The target is a cyclophilin-like domain-containing protein from Erysipelotrichaceae.

Target sequence: MKIKISDTRGNDVTCTLNESEAAHALERMLPLKTSLSDYASNEKGFMPPKKINVFGAPLANGGTEVLAYYRPWNVVMLIYGGYSEYDELYELGMPVAGQGQIRNMKGEVLIEEIY

Starting binder sequence: NLLSAEDAFELMKEVFKNASEMKQKLMKEGAKEYFEEKDEEERNELLKEAKNSIIYIATRQGKGDELKKIFEKQPDVDSEAYKALERFLKKILQ

In silico complex, binder last:
């Protein structure tokens, strides 16, 4: 199952979603037009319209990049350029295309399921 | 080495100062919610979430291990570590 995050400037990122109920909950909110903000030099994020229940969701295990959910802030994070495992940071999926464009994405984005 | 509660307070201030505007905003929103909450159980949960969040910010700055250790050693919300956290939360709302 795949989603696309696209801004108004021609930047597109494709992510796979895992099989967790948290990832399915995000999928059910799509298509979503929202604002993508910087949370660090290597973190972009948006706030979903509804809180996501993280029961059974795996923690994001660290690595180069991830699509994750930080429960305390209700923020879906698109992390790129390195991160470590942290409590309450749950994996929803993984960027699989367009990773080099993430740093250039900002402002309004459309998030949609793709086939 | 374990931090004292006062050293933890100073480290949390440094970590917050270096956080992005968005992370600072979310920390302030959580702090405001904590001080407005009247139910003891909900206040305790909000305080624990605030602890998780400042350690998250610190971890992303490479400074999280020291904060994590003091809170692991002092897990009670009445501890000196959590009192330092509450002082920090009050400070950022000024």
């Amino acid at each position: 199952m795949k989603i696309k995050i696209s801004d108004t400037r021609g930047n597109d990122v494709t992510c796979t979603l895992n099989e967790s109920e948290a990832a399915h909950a995000l999928e059910r909110m799509l298509p979503l037009k929202t604002s993508l903000s910087d949370y660090a030099s290597n973190e972009k994020g948006f706030m979903p319209p509804k809180k996501i229940n993280v029961f059974g969701a795996p923690l994001a295990n660290g690595g180069t990049e991830v699509l994750a959910y930080y429960r305390p802030w209700n923020v879906v994070m698109l992390i790129y350029g390195g991160y470590s495992e942290y409590d309450e940071l749950y994996e929803l999926g993984m960027p699989v295309a367009g990773q080099g464009q993430i740093r250039n994405m900002k402002g309004e984005v459309l998030i949609e399921e793709i086939y | 080495n374990l931090l004292s509660a006062e050293d933890a307070f100073e480290l949390m201030k440094e970590v917050f100062k270096n956080a992005s505007e968005m992370k600072q905003k979310l920390m302030k929103e959580g702090a405001k919610e904590y001080f407005e909450e009247k139910d003891e159980e909900e206040r305790n949960e909000l305080l624990k979430e605030a602890k998780n969040s400042i350690i998250y910010i610190a971890t992303r700055q490479g400074k999280g291990d020291e904060l994590k250790k003091i809170f692991e050693k002092q897990p009670d919300v009445d501890s000196e570590a959590y009192k330092a956290l509450e002082r920090f939360l009050k400070k950022i709302l000024q």

Nothing here was measured: all structures and all effects on binding are a model's predictions.

Trial 1 makes the replacement E49→D in binder helix 3, and the design is far more likely to bind, by the model. Both acids form a salt bridge with target R71, but aspartate also lies against target P72. The shorter side chain may hold the charge pair more snugly, enough to outweigh its closeness to the negative target E88. D49 is carried forward.

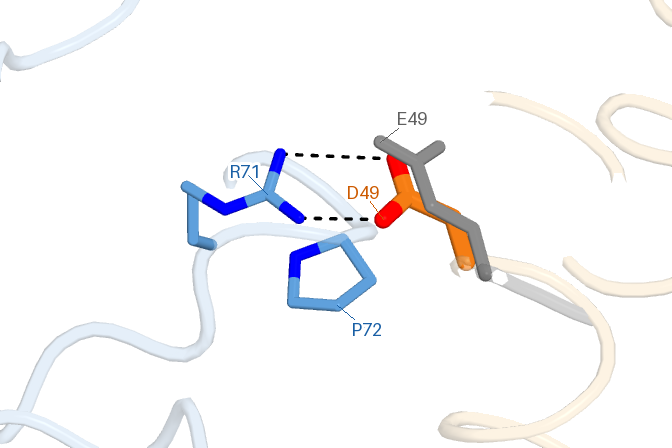
E49→D beside target R71 and P72, with the old side chain gray, the new one orange and target residues blue. These views use one predicted model apiece and draw its polar contacts as dashes; a bond that most other predictions lack is treated as absent in the text.

Trial 2, Y56→F in helix 3, gives a better predicted binder. The tyrosine sits among target Y70, W73 and Y86 and hydrogen-bonds to target E43. Phenylalanine gives up that bond, keeps the aromatic neighbours and the backbone bond to Y86, and reaches target M77 and L89, although binder M27 loses touch with W73. Fuller nonpolar contact plausibly explains the gain, and F56 is kept.

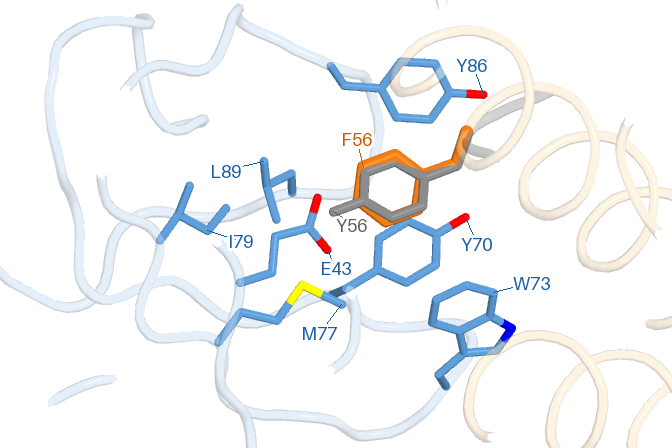
Y56→F among target E43, Y70, W73, M77 and Y86.

Trial 3 combines K23→R + D49→K + N52→M + F56→L and is much less likely to bind, by the model. No reliable bound structure emerges, so the new contacts are unknown. Lysine 49 would face the like charge of target R71, methionine 52 cannot reproduce asparagine's side-chain hydrogen bond to target Y70, and position 56 loses its ring. Any of these could contribute, and the set is discarded.

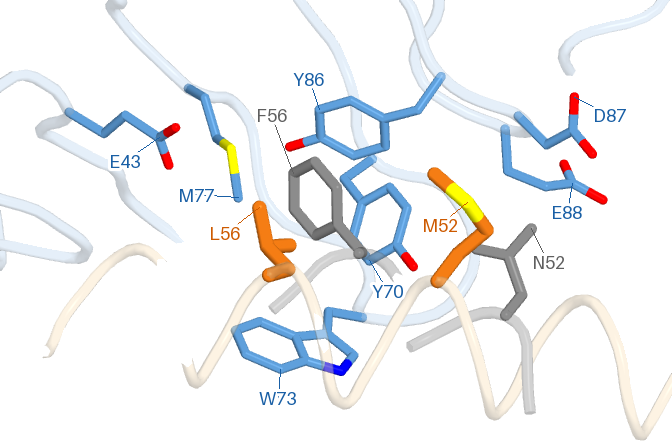
F56→L and N52→M with target Y70, W73, Y86 and E88.

In trial 4, S20→M + L26→A + S53→E + I57→V yields a far poorer predicted binder, again without a dependable placement on the target. In the best design so far, binder L26, S53 and I57 all touch target W73, and loop residue S20 hydrogen-bonds to the backbone of target Y39. Trimming the nonpolar side chains while adding a charge beside W73 may undo this patch. None is retained.

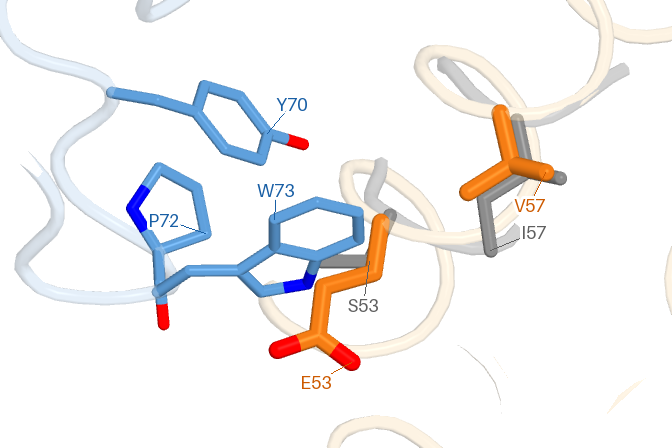
S53→E and I57→V near target Y70, P72 and W73.

Trial 5 tests N52→H alone, and the design is far less likely to bind, by the model. Asparagine hydrogen-bonds to target Y70 through both side chain and backbone, and to target Y86 through its backbone. Histidine keeps only the backbone bond to Y70 and rests against target D87 and E88, while binder S53 loses its side-chain bond to Y70. In this setting the thinner network appears costly, so N52 stays.

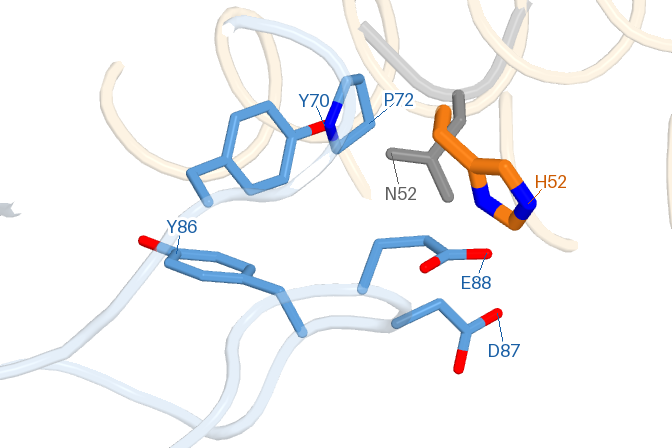
N52→H with target Y70, Y86, D87 and E88.

Trial 6, S20→R + K23→M + L26→Y + F56→H, produces a much poorer predicted binder that the model cannot dock with confidence. It removes the salt bridge from binder K23 to target E43, enlarges side chains facing target Y39, and puts a polar ring in the aromatic pocket. These effects cannot be separated, and all are dropped.

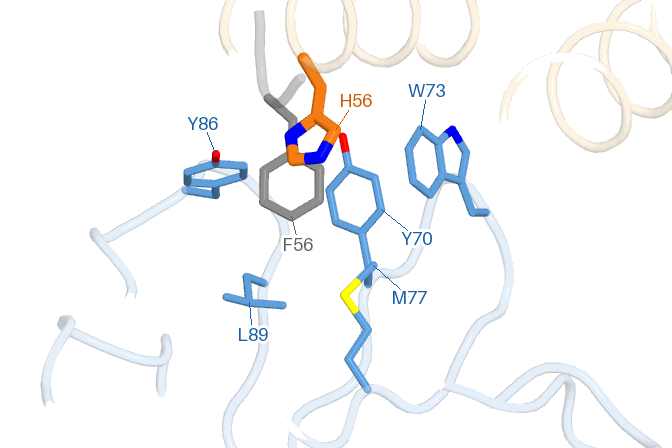
F56→H among target Y70, W73, M77, Y86 and L89.

With F56→L by itself, trial 7 is much less likely to bind, by the model. Leucine still touches target Y70 and Y86 but no longer reaches W73, M77 or L89. Binder N52 also trades its backbone bond to Y70 for a bond to the backbone of target D87. A nonpolar side chain seems insufficient here without the reach and flat face of a ring, and F56 remains.

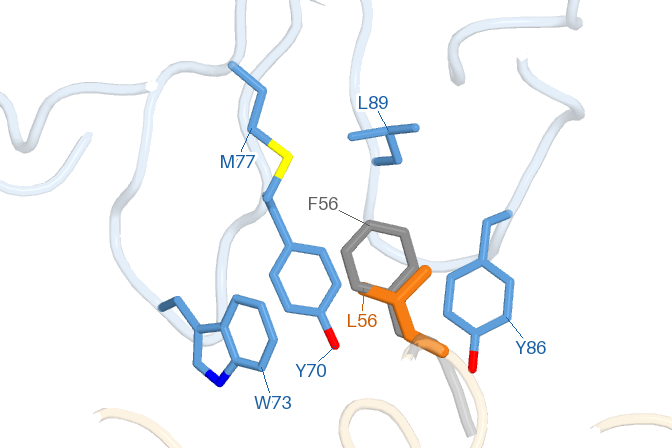
F56→L with target Y70, W73, M77, Y86 and L89.

Trial 8 introduces S53→W, making a far poorer predicted binder. The serine hydroxyl hydrogen-bonds to target Y70 and W73. Tryptophan lies against both but loses those side-chain bonds, and binder F56 parts from target W73 and M77. The large ring probably prevents helix 3 from seating closely, and it is not adopted.

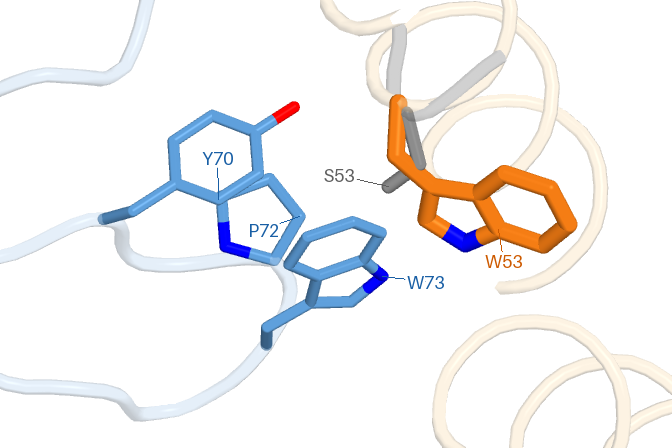
S53→W beside target Y70, P72 and W73.

The design in trial 9, S4→D + D49→E + I55→L + R60→G, is far less likely to bind, by the model. Binder position 4 makes no lasting target contact either way, and leucine 55 meets target Y86 as isoleucine does. Glycine forfeits arginine's salt bridge to target E43 and its hydrogen bonds to target N42 and the G82 backbone. Glutamate 49 reverses trial 1, and binder F56 loses its backbone bond to Y86. Positions 49 and 60 are the likeliest causes, and the set is rejected.

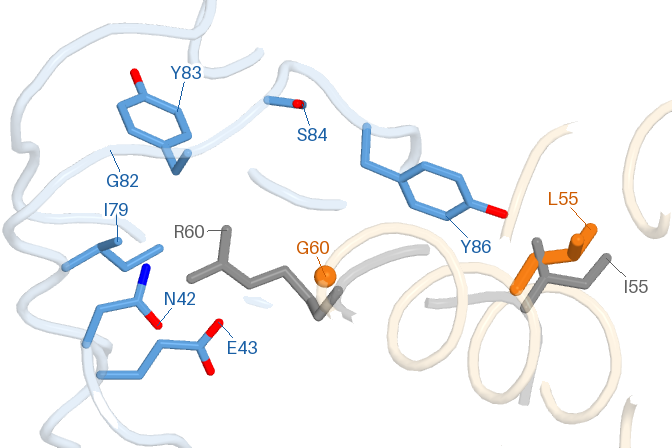
R60→G and I55→L near target N42, E43, G82, Y83 and Y86.

Trial 10 brings together K23→H + L26→M + N52→H + R60→H and gives a better predicted binder. In helix 2, histidine 23 stays against target Y39 and W73 and hydrogen-bonds to E43 and the Y39 backbone, while methionine 26 adds contact with target M47. In helix 3, histidine 60 touches and hydrogen-bonds to target E43 and Y86. Hydrogen bonds thus take over from the salt bridges to E43, and binder D49 is no longer close to target E88.

Histidine 52 makes the same contacts as in trial 5, and binder S53 loses its bonds to target Y70, so the other replacements presumably offset or alter that cost. No single one can be credited, and all four enter the best design so far.

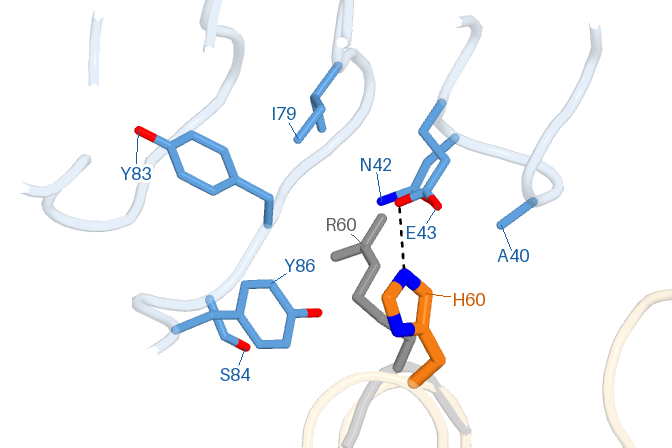
R60→H with target N42, E43, Y83 and Y86.

For trial 11, V15→I + D49→E + H52→D + T59→S, the result is a much poorer predicted binder. Binder position 15 has no stable target contact, and serine 59 still meets target Y86. Glutamate 49 keeps the salt bridge to target R71 but loses P72. Aspartate 52 gives up histidine's contacts with target D87 and E88 and puts a negative charge near E88. Repulsion there may compound the longer acid at 49, and nothing is kept.

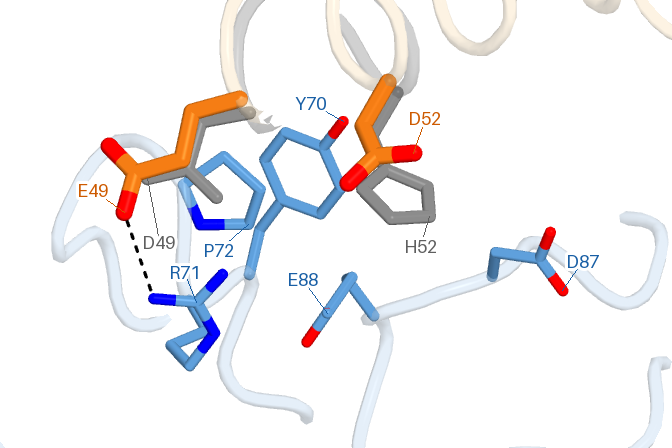
H52→D and D49→E with target R71, P72, D87 and E88.

Trial 12, M26→T, is less likely to bind, by the model. Methionine spans target Y39, M47 and W73, whereas threonine reaches only W73. New contacts from binder M22 to target D38 and from binder F56 to target E43 do not make up the difference. The site appears to need a longer nonpolar side chain, so M26 stays.

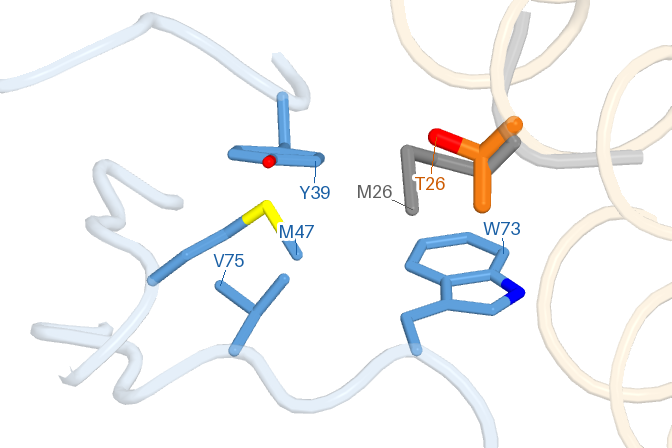
M26→T among target Y39, M47, W73 and V75.

In trial 13, F56→W makes a poorer predicted binder. Tryptophan keeps target Y70, W73 and Y86 and exchanges M77 for L89. Binder I55 gains contact with Y86, but binder T59 and H60 no longer rest against it. The larger ring seems to disturb the fit of its neighbours, and phenylalanine is retained.

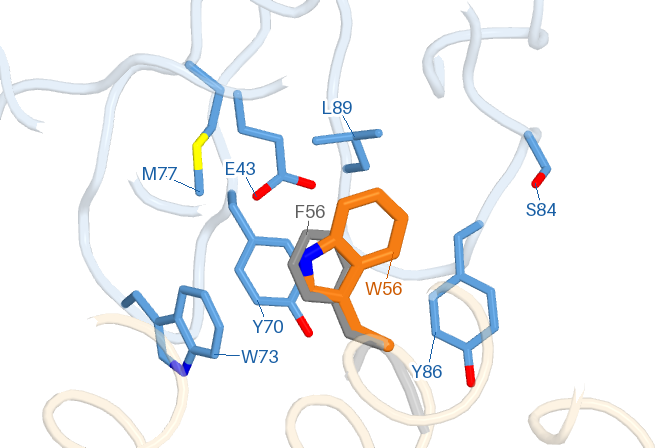
F56→W with target Y70, W73, M77, Y86 and L89.

Trial 14 applies S20→L, leaving the design about as likely to bind, by the model. Leucine trades serine's hydrogen bond to the target Y39 backbone for contact with target A40. Binder H23 also loses its close fit against Y39 and its bond to target E43. Gains and losses may balance at this loop position, and S20 is left in place.

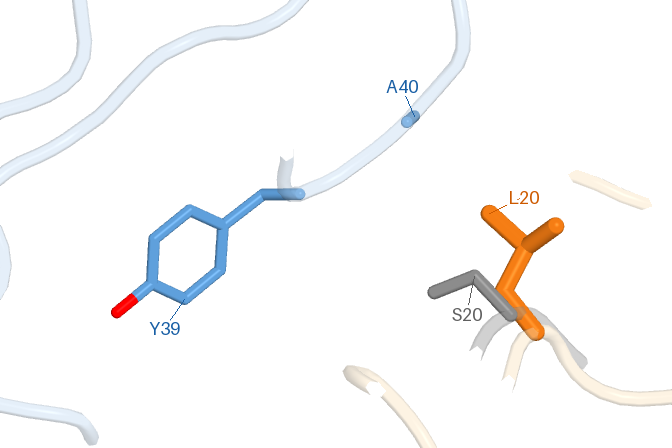
S20→L beside target Y39 and A40.

Trial 15, S20→G + S53→D + H60→Q + E66→I, is a far poorer predicted binder. Glycine 20 only grazes target Y39 and A40, and glutamine 60 leaves target E43 and Y86 for S84. Aspartate 53 hydrogen-bonds to target Y70 as well as W73, and position 66 stays out of contact. Elsewhere, binder H23 loses its bond to the Y39 backbone, M26 leaves Y39, and D49 loses its salt bridge to target R71. The loosening is too widespread to assign to one replacement, and none is carried forward.

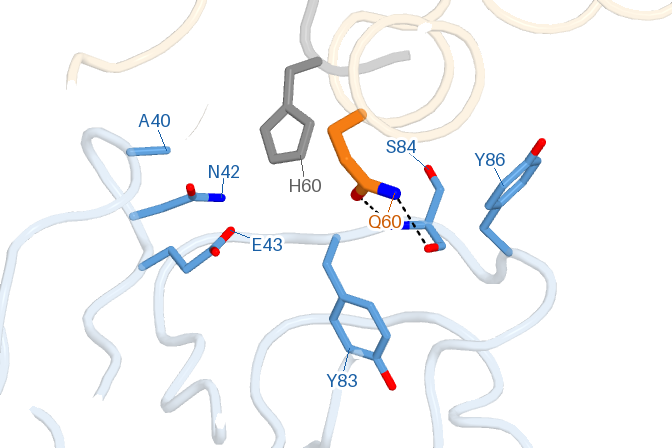
H60→Q with target E43, S84 and Y86.

Trial 16 joins H23→G + D49→E + H52→N + E66→I, and the design is much less likely to bind, by the model. With no trustworthy complex, only the old contacts offer clues. Glycine removes the ring that links target Y39, E43 and W73, and glutamate 49 is already disfavored by trial 1. The result says little about asparagine 52 itself, and the best design so far is unchanged.

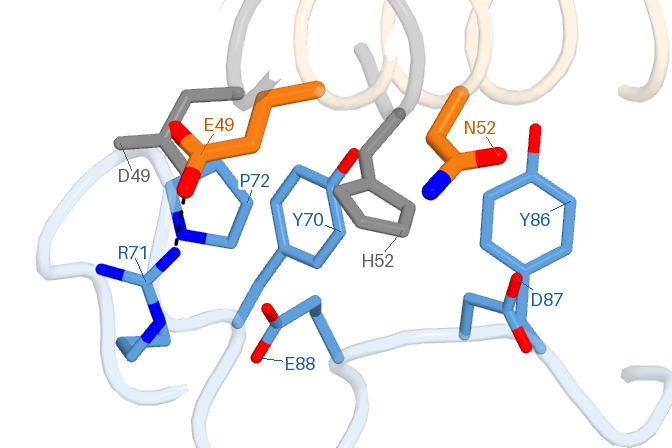
H52→N and D49→E near target Y70, R71, P72 and E88.

Trial 17, F56→Y, gives an about equally good predicted binder. Tyrosine keeps target Y70, W73, M77 and Y86 and adds a hydrogen bond to target E43. Unlike the tyrosine replaced in trial 2, it reaches M77, which may be why the hydroxyl now carries no clear cost. F56 is kept.

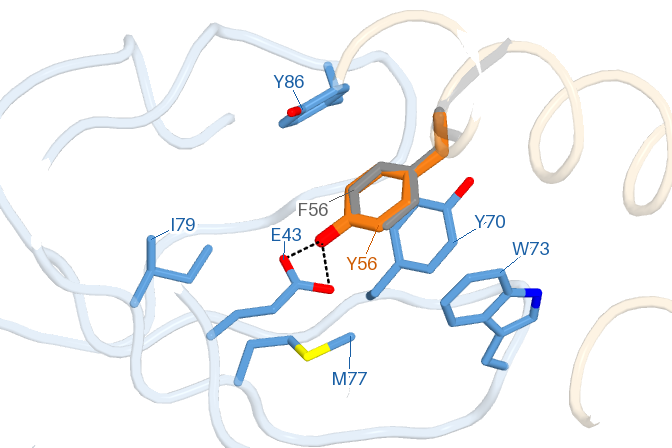
F56→Y among target E43, Y70, W73, M77 and Y86.

The best design overall comes from trial 10 and carries K23→H + L26→M + E49→D + N52→H + Y56→F + R60→H. It is a far better predicted binder than the start, and its interface is modelled with confidence.

Final binder sequence: NLLSAEDAFELMKEVFKNASEMHQKMMKEGAKEYFEEKDEEERNELLKDAKHSIIFIATHQGKGDELKKIFEKQPDVDSEAYKALERFLKKILQ

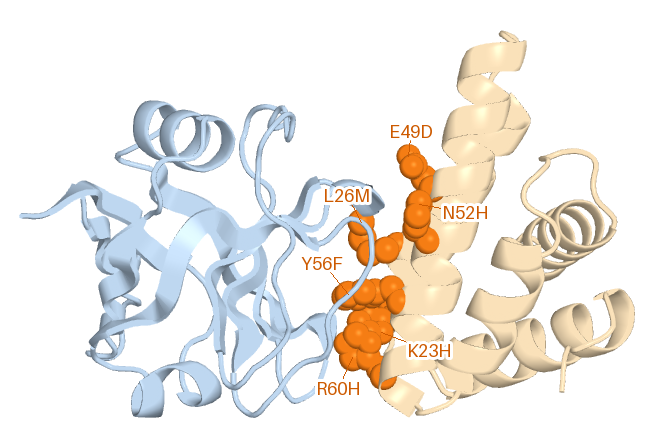
The final complex, with the target pale blue, the binder pale orange and side chains that differ from the start as orange spheres.

The predictions favor a binder whose helices 2 and 3 cover the target's aromatic residues Y39, Y70, W73 and Y86. Binder position 56 wants phenylalanine, or tyrosine in the final setting, with tryptophan poorer and leucine much poorer. Position 49 favors aspartate over glutamate against target R71 and P72. Position 53 suits a small hydrogen-bonding side chain beside target W73, and position 26 a long nonpolar one across target Y39, M47 and W73.

Binder positions 23 and 60 appear to need side chains that can bond to target E43. Histidines serve there and at 52, but are supported only as a group with M26, and histidine 52 alone is strongly disfavored. Loop position 20 accepts serine or leucine. The predictions argue against bulk at 53 and threonine at 26 and, less firmly because these were tested only in combinations, against glycine at 23 or 60, a positive charge facing target R71, and an acid at 52 beside target E88.